# Editing a minibinder against CdiI

The target was CdiI from Gammaproteobacteria, with this sequence: MSSQPTLEEWNFQVLMLIQALVGAISANFRMIALLWDGDEWVLRFYLEESNEEDVEEIEDVVCQYTAYQGSSLRCRSELIVGRERLPGLSEVGRVVYRRRESFDI

The starting design was an 83-residue minibinder: HNRRIIRASADIEAIFRALDEILDYVDGFSDSEIEFVRQYIKIAKLMIERAQENGLEPELFLVAGDKTFTITLDKDGLTITID

Predicted starting complex, target first:
Amino acid sequence: MSSQPTLEEWNFQVLMLIQALVGAISANFRMIALLWDGDEWVLRFYLEESNEEDVEEIEDVVCQYTAYQGSSLRCRSELIVGRERLPGLSEVGRVVYRRRESFDI
Amino acid sequence: HNRRIIRASADIEAIFRALDEILDYVDGFSDSEIEFVRQYIKIAKLMIERAQENGLEPELFLVAGDKTFTITLDKDGLTITID
Repeated sequence: MSSQPTLEEWNFQVLMLIQALVGAISANFRMIALLWDGDEWVLRFYLEESNEEDVEEIEDVVCQYTAYQGSSLRCRSELIVGRERLPGLSEVGRVVYRRRESFDI
Repeated sequence: HNRRIIRASADIEAIFRALDEILDYVDGFSDSEIEFVRQYIKIAKLMIERAQENGLEPELFLVAGDKTFTITLDKDGLTITID
């Protein structure tokens, strides 16, 4: 029953997300991606550690993102906390932000 | 390699002029996709500038047409890599 979003819909959602991210990113943010799960948009935040300030900032980002678009938007946020290897650019929807990562050898 | 690189100052007008020159040589962009890329880069520049004030080295990514744009901002200006 769910359909794939069009490229135009993906691009519009990317624009709305990056607008909401202006001034919101801390050093704790490892990567941010936009996904479609077959039913709704997913704003996924990869954090190094969990802290209240970043959780509150994410809630503000989601609020701004939804405010741009009105009541018909279906979305949720997801937090992935840890230092595990991040997915590659093609492994998770649309990556919109990534910080530079150090890798111990 | 088909990689294309834009280096421009933080001046939005210079960024748009560099974009116009490069986009004439990259097939597959409609007028609406060009406008989407311009809007994205304007916002991405602001986002990168704010992140860099906090000492971060961010990379931003955009897909338009069949190309991936990687966008960074450093002390010398905006770098856009098109793959």

The site had a helical part and a strand part. The binder's second helix lay along a largely hydrophobic target surface that included Val14, Leu15, Ile18 and Leu21 and continued into a loop at Val22, Gly23 and Ile25. The binder's second strand ran beside target Arg94 to Arg98, pairing with the backbone of Arg98.

All structures and binding effects described here were computed, not measured. Each mutant was compared with its parent, the best design up to that point.

## Methionine 47 to tyrosine

Binder Met47, in the second helix, rested against target Leu21, Val22, Ile25 and Tyr97. The predicted outcome of changing it to tyrosine was a much more stable complex, and this mutant became the parent.

Tyr47 kept all of those partners except Tyr97. Elsewhere, binder Glu33 gained a hydrogen bond to target Asn11, while binder Phe36 and Glu59 added packing against target Val14 and Arg98, respectively. The rigid ring may have seated the whole helix better.

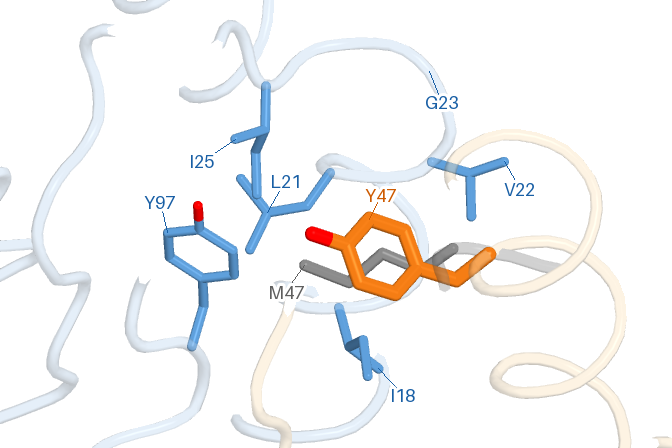
Methionine 47 to tyrosine, with the old side chain gray, the new one orange, and target residues including Leu21, Val22 and Ile25 blue. Dashes in these pictures mark polar contacts in a single prediction; the text counts only contacts that most of the models share.

## Phenylalanine 36 to glutamine, glutamate 59 to tryptophan, leucine 60 to tyrosine

In the binder's helix, Phe36 covered target Asn11, Val14 and Leu15. In its strand, Glu59 made a salt bridge and a backbone hydrogen bond with target Arg98, and Leu60 touched target Tyr97. The binder bearing all three edits was predicted to fall far short of the parent.

No reliable bound arrangement emerged. Losing an aromatic contact and a charge pair together could explain that, but no single edit could be blamed.

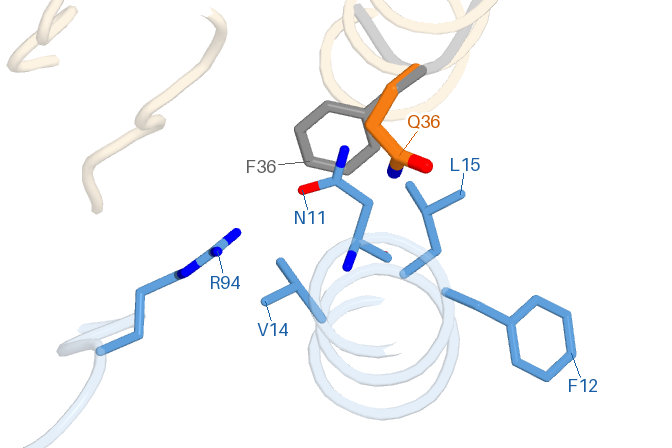
Phenylalanine 36 to glutamine, overlaid on the parent's pose beside target Asn11, Val14 and Leu15.

## Valine 63 to phenylalanine

Val63, in the binder's second strand, only grazed target Asn11 and Arg94. The prediction flagged phenylalanine here as a possible large loss of affinity.

Phe63 leaned on target Arg94, but binder Tyr40 lost target Leu15, and binder Glu33 lost its hydrogen bond. The bulkier side chain may have nudged the helix out of position.

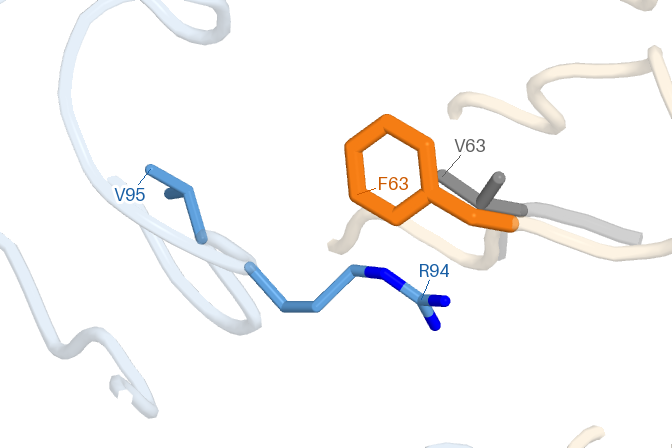
Valine 63 to phenylalanine beside target Arg94 and Val95.

## Asparagine 54 to lysine

Asn54, late in the binder's second helix, had no consistent contact with the target. With lysine there, predicted affinity turned out lower.

Lys54 hydrogen-bonded to the backbone of target Gly23 and Ile25, while the bond from binder Glu33 disappeared. The new bonds perhaps failed to repay the cost of immobilizing a flexible, charged side chain and stripping away its water.

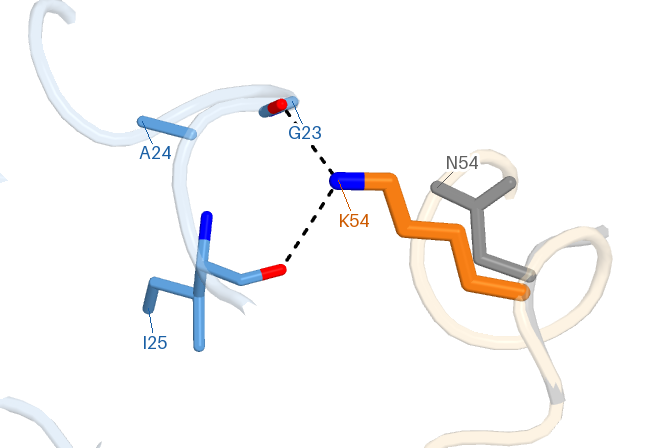
Asparagine 54 to lysine near target Gly23, Ala24 and Ile25.

## Tyrosine 40 to leucine, tyrosine 47 to valine, arginine 50 to threonine

Along the binder's helix, Tyr40 touched target Val14, Leu15 and Ile18, Tyr47 covered target Leu21, Val22 and Ile25, and Arg50 met target Gly23. My read of the prediction for these edits was a probable large loss in affinity.

The mutant could not be placed on the target with confidence. All three replacements were smaller, and the beta-branched valine and threonine suit helices poorly, so both packing and helix stability may have suffered.

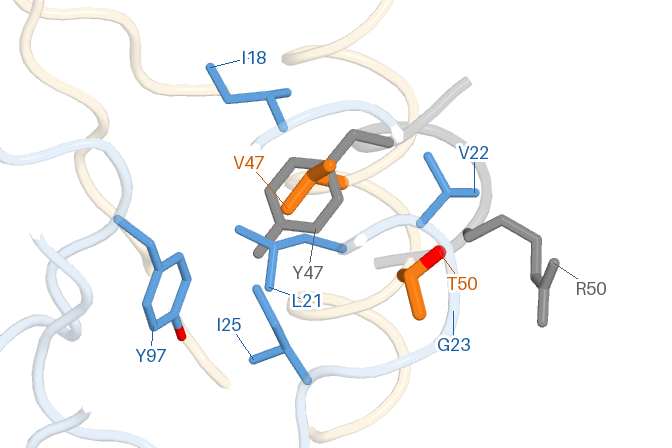
Tyrosine 47 to valine and arginine 50 to threonine near target Leu21, Val22, Gly23 and Ile25.

## Phenylalanine 36 to isoleucine, tyrosine 40 to valine, proline 58 to tryptophan

Binder Phe36 and Tyr40 together covered target Asn11, Val14, Leu15 and Ile18, while Pro58, in the binder's strand, met target Tyr97. Carrying these edits, the binder was expected to bind far more weakly than the parent.

Its position on the target was uncertain. Trading both rings for smaller branched residues may have left the target helix poorly covered, though the bulky tryptophan could also have contributed.

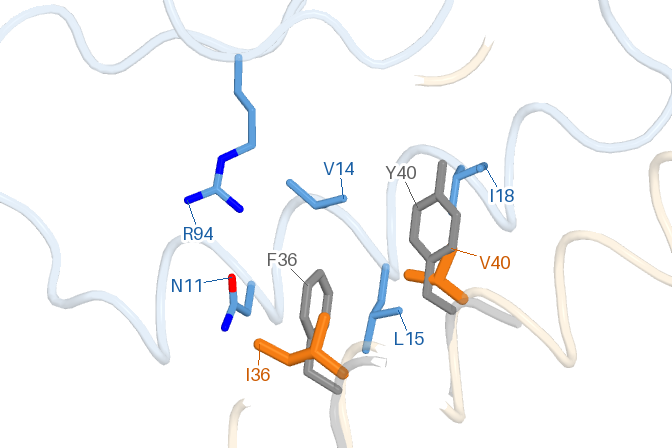
Phenylalanine 36 to isoleucine and tyrosine 40 to valine, overlaid on the parent's pose near target Val14, Leu15 and Ile18.

## Proline 58 to valine

Binder Pro58 sat at the start of the second strand, against target Tyr97. Changing it alone to valine was computed to destabilize the complex greatly.

Val58 still touched Tyr97, but binder Glu33, Phe36 and Tyr47 lost target Asn11, Val14 and Val22, respectively. Valine normally suits strands, so the trouble may have been a shift in how this parent's helix sat.

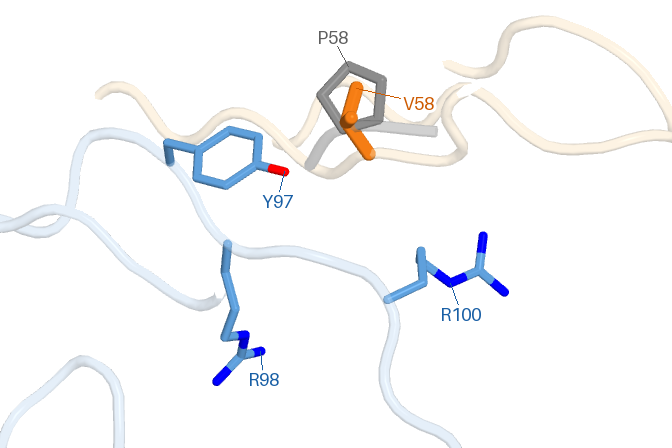
Proline 58 to valine beside target Tyr97, Arg98 and Arg100.

## Tyrosine 40 to phenylalanine

Binder Tyr40 lay across target Val14, Leu15 and Ile18, and this edit removed only its hydroxyl. The binder bearing phenylalanine underperformed the parent in the prediction.

Phe40 retained only target Ile18, and binder Glu33 lost its hydrogen bond. The hydroxyl had no identified hydrogen bond to the target, but it may have extended the ring's reach or helped orient it.

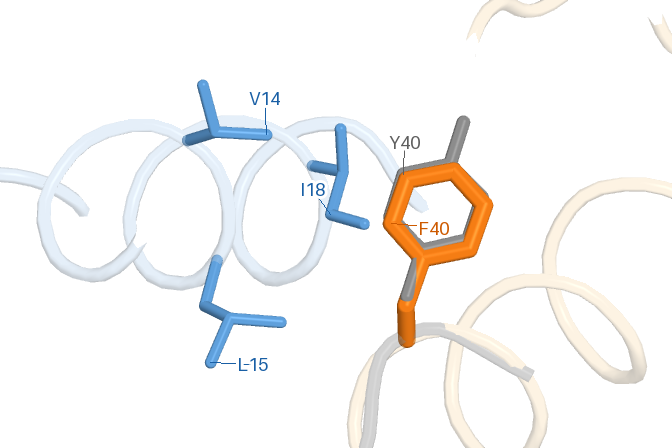
Tyrosine 40 to phenylalanine beside target Val14, Leu15 and Ile18.

## Tyrosine 47 to leucine, arginine 50 to aspartate, proline 58 to valine

Binder Tyr47 touched target Leu21, Val22 and Ile25, while binder Arg50 and Pro58 met target Gly23 and Tyr97, respectively. The prediction flagged this combination as a possible affinity gain, and it became the new parent.

Leu47 kept target Leu21 and Val22, Asp50 hydrogen-bonded to the backbone of target Gly23, and Val58 stayed on target Tyr97. Binder Tyr40 lost target Leu15. Since Val58 alone had fared badly, its effect apparently depended on the accompanying edits. A smaller residue at 47 and a backbone anchor at 50 may have let helix and strand settle together, but neither was tested separately.

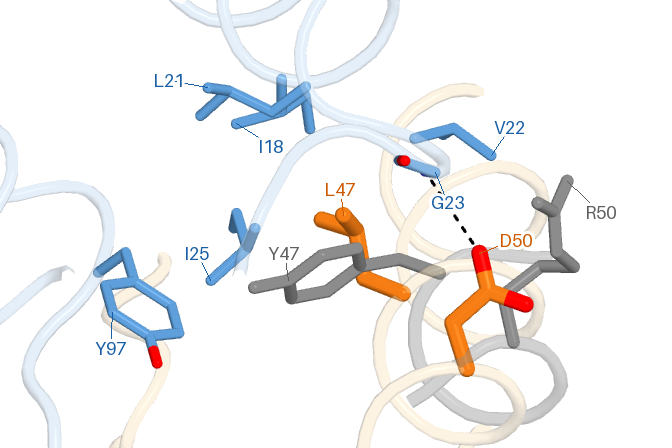
Tyrosine 47 to leucine and arginine 50 to aspartate near target Leu21, Val22 and Gly23.

## Glutamine 39 to arginine, tyrosine 40 to phenylalanine, phenylalanine 61 to tyrosine

In the binder, Gln39 touched target Leu15, Tyr40 touched target Val14 and Ile18, and Phe61 lay among target Leu89, Val95 and Arg98. After these edits, computed affinity came out lower.

All three positions kept their partners, Tyr61 added target Val96 and Tyr97, and binder Glu57 gained a salt bridge to target Arg100. However, binder Glu33 and Asp50 lost their hydrogen bonds, and binder Glu59 lost its packing against target Arg98. Phe40 was a plausible contributor, having been unfavorable alone in the earlier parent.

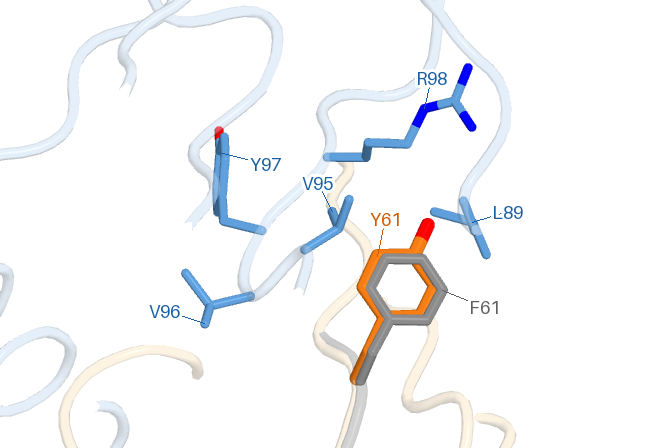
Phenylalanine 61 to tyrosine among target Leu89, Val95, Val96, Tyr97 and Arg98.

## Glutamate 33 to valine

Glu33, early in the binder's second helix, hydrogen-bonded to target Asn11. I read the prediction for valine as probably no real difference, and the parent stayed.

Val33 made no lasting contact with the target. The bond therefore seemed dispensable, perhaps because water could replace it, which made its loss a weak explanation for other mutants' setbacks.

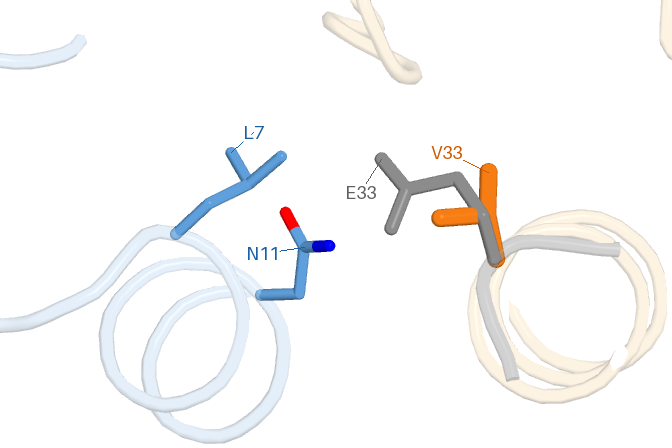
Glutamate 33 to valine near target Leu7 and Asn11.

## Leucine 47 to alanine

Binder Leu47 nestled against target Leu21 and Val22. Carrying alanine instead, the design was predicted to be a much weaker binder than the parent.

Ala47 only brushed target Ile18 and Val22. Binder Leu60 now reached target Ile18, but binder Glu33 and Asp50 lost their hydrogen bonds. A methyl group was probably too small for a hydrophobic patch that leucine or tyrosine could cover.

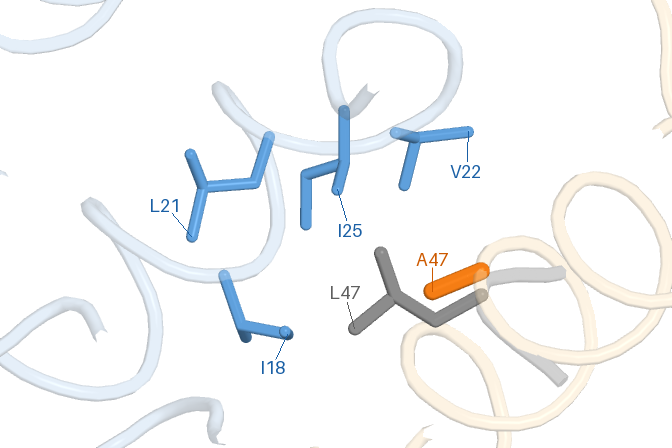
Leucine 47 to alanine near target Ile18, Leu21 and Val22.

## Phenylalanine 36 to tyrosine

Binder Phe36 covered target Asn11, Val14 and Leu15. Adding a hydroxyl left the modelled stability of the complex about unchanged, and the edit was not kept.

Tyr36 held target Asn11 and Leu15 but not Val14. Binder Ser32 gained a hydrogen bond to target Glu8, while binder Glu33 and Asp50 lost theirs. Keeping a six-membered aromatic ring may have preserved the packing that mattered.

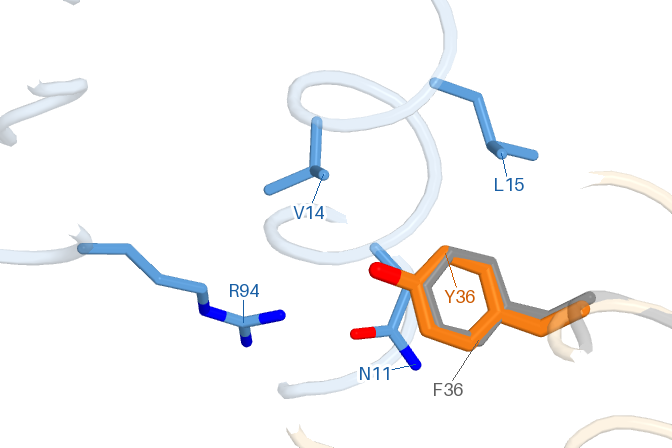
Phenylalanine 36 to tyrosine beside target Asn11, Val14 and Leu15.

## Aspartate 50 to glutamate

Binder Asp50 hydrogen-bonded to the backbone of target Gly23. The binder bearing the longer glutamate was predicted to perform like the parent, which was retained.

Glu50 kept that bond and also rested against Gly23, while binder Glu33 lost its bond. Either carboxylate could apparently reach the target loop.

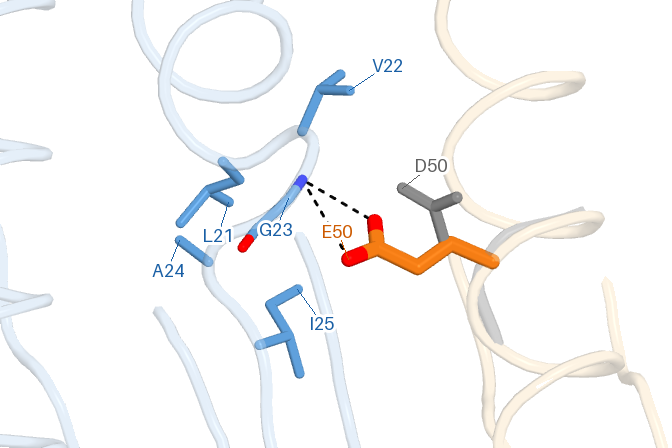
Aspartate 50 to glutamate near target Val22, Gly23 and Ala24.

## Isoleucine 43 to asparagine

Ile43, midway along the binder's second helix, pressed against target Ile18 and Gln19. Asparagine here was flagged for a possible large drop in predicted affinity.

Asn43 touched the same residues. Binder Phe61 gained a backbone hydrogen bond with target Val96, and binder Glu33 lost its bond. The likely problem was chemistry: a polar amide against target Ile18 would give up water without recovering isoleucine's hydrophobic packing.

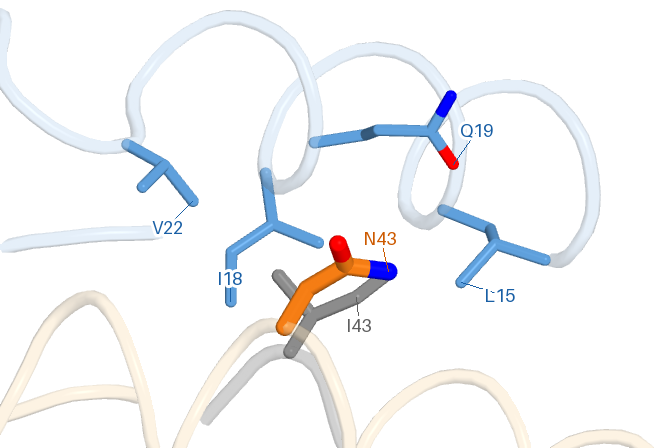
Isoleucine 43 to asparagine beside target Ile18 and Gln19.

## Glutamate 59 to glutamine

Binder Glu59 paired with target Arg98 through both backbone and salt bridge, and lay against target Arg98 and Arg100. With glutamine, modelled affinity turned out about the same, so the parent stayed.

Gln59 kept the backbone pairing and replaced the salt bridge with a hydrogen bond. Target Arg100 lost contact with binder Thr72 but gained a salt bridge to binder Glu57. The charge at 59 seemed nonessential, although that new bridge may have compensated.

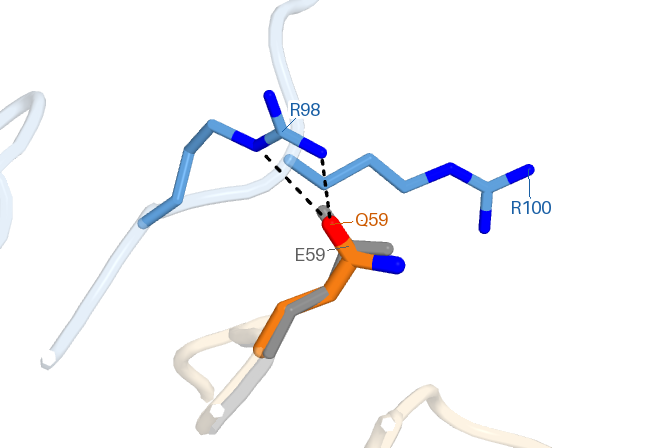
Glutamate 59 to glutamine beside target Arg98 and Arg100.

## Phenylalanine 36 to histidine, glutamine 39 to phenylalanine, leucine 47 to tyrosine

On the binder's helix, Phe36 touched target Asn11, Val14 and Leu15, Gln39 shared target Leu15, and Leu47 met target Leu21 and Val22. Carrying these edits, the binder was expected to be far weaker than the parent.

There was no trustworthy pose to explain why. The more polar histidine, crowding by Phe39, or a poor fit of Tyr47 in this newer parent could each have contributed.

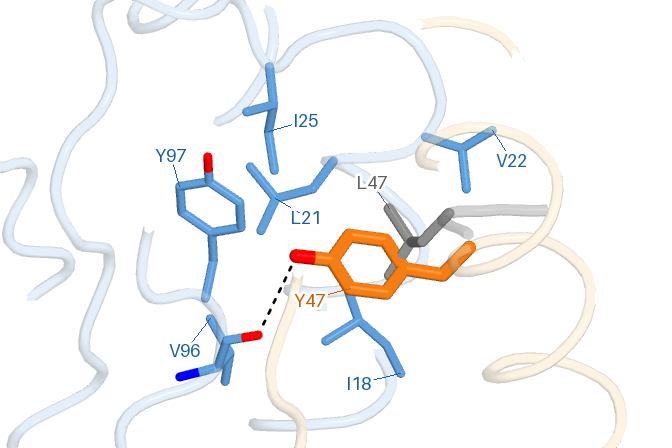
Leucine 47 to tyrosine near target Leu21, Val22, Ile25 and Tyr97.

## What CdiI wanted from a binder

The best design overall was: HNRRIIRASADIEAIFRALDEILDYVDGFSDSEIEFVRQYIKIAKLLIEDAQENGLEVELFLVAGDKTFTITLDKDGLTITID

It differed from the start by methionine 47 to leucine, arginine 50 to aspartate and proline 58 to valine. It was predicted to bind far better than the starting design, with a confidently modelled interface.

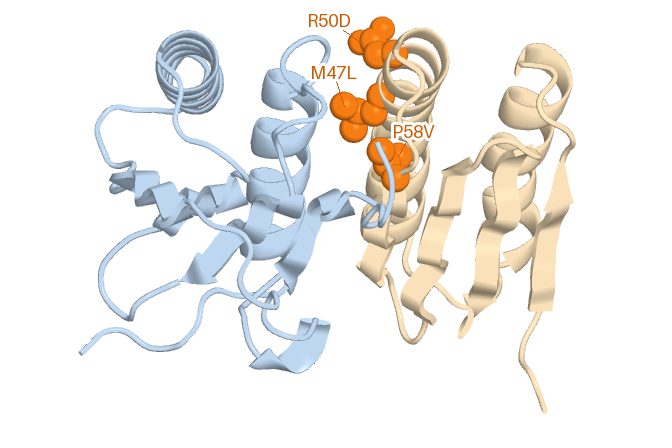
The whole final complex, with the target pale blue, the binder pale orange and side chains that differ from the start as orange spheres.

The predictions favored a hydrophobic stripe on the binder's helix, facing target Val14 through Val22: phenylalanine or tyrosine at 36, tyrosine at 40, isoleucine at 43 and a substantial side chain at 47. Leucine served there alongside Asp50 and Val58, as tyrosine had alongside Arg50 and Pro58. At binder position 50, either acidic residue suited the backbone of target Gly23.

On the binder's strand, the favored designs kept backbone pairing between glutamate or glutamine at 59 and target Arg98. They also kept nonpolar residues at 58 and 60 against target Tyr97, and Phe61 against target Leu89, Val95 and Arg98.

The predictions disfavored a polar amide at binder position 43, a tiny residue at 47, a bulky ring at 63, lysine at 54 and loss of the Tyr40 hydroxyl. Extra hydrogen bonds did not reliably help, and valine at 58 was favored only together with the edits at 47 and 50.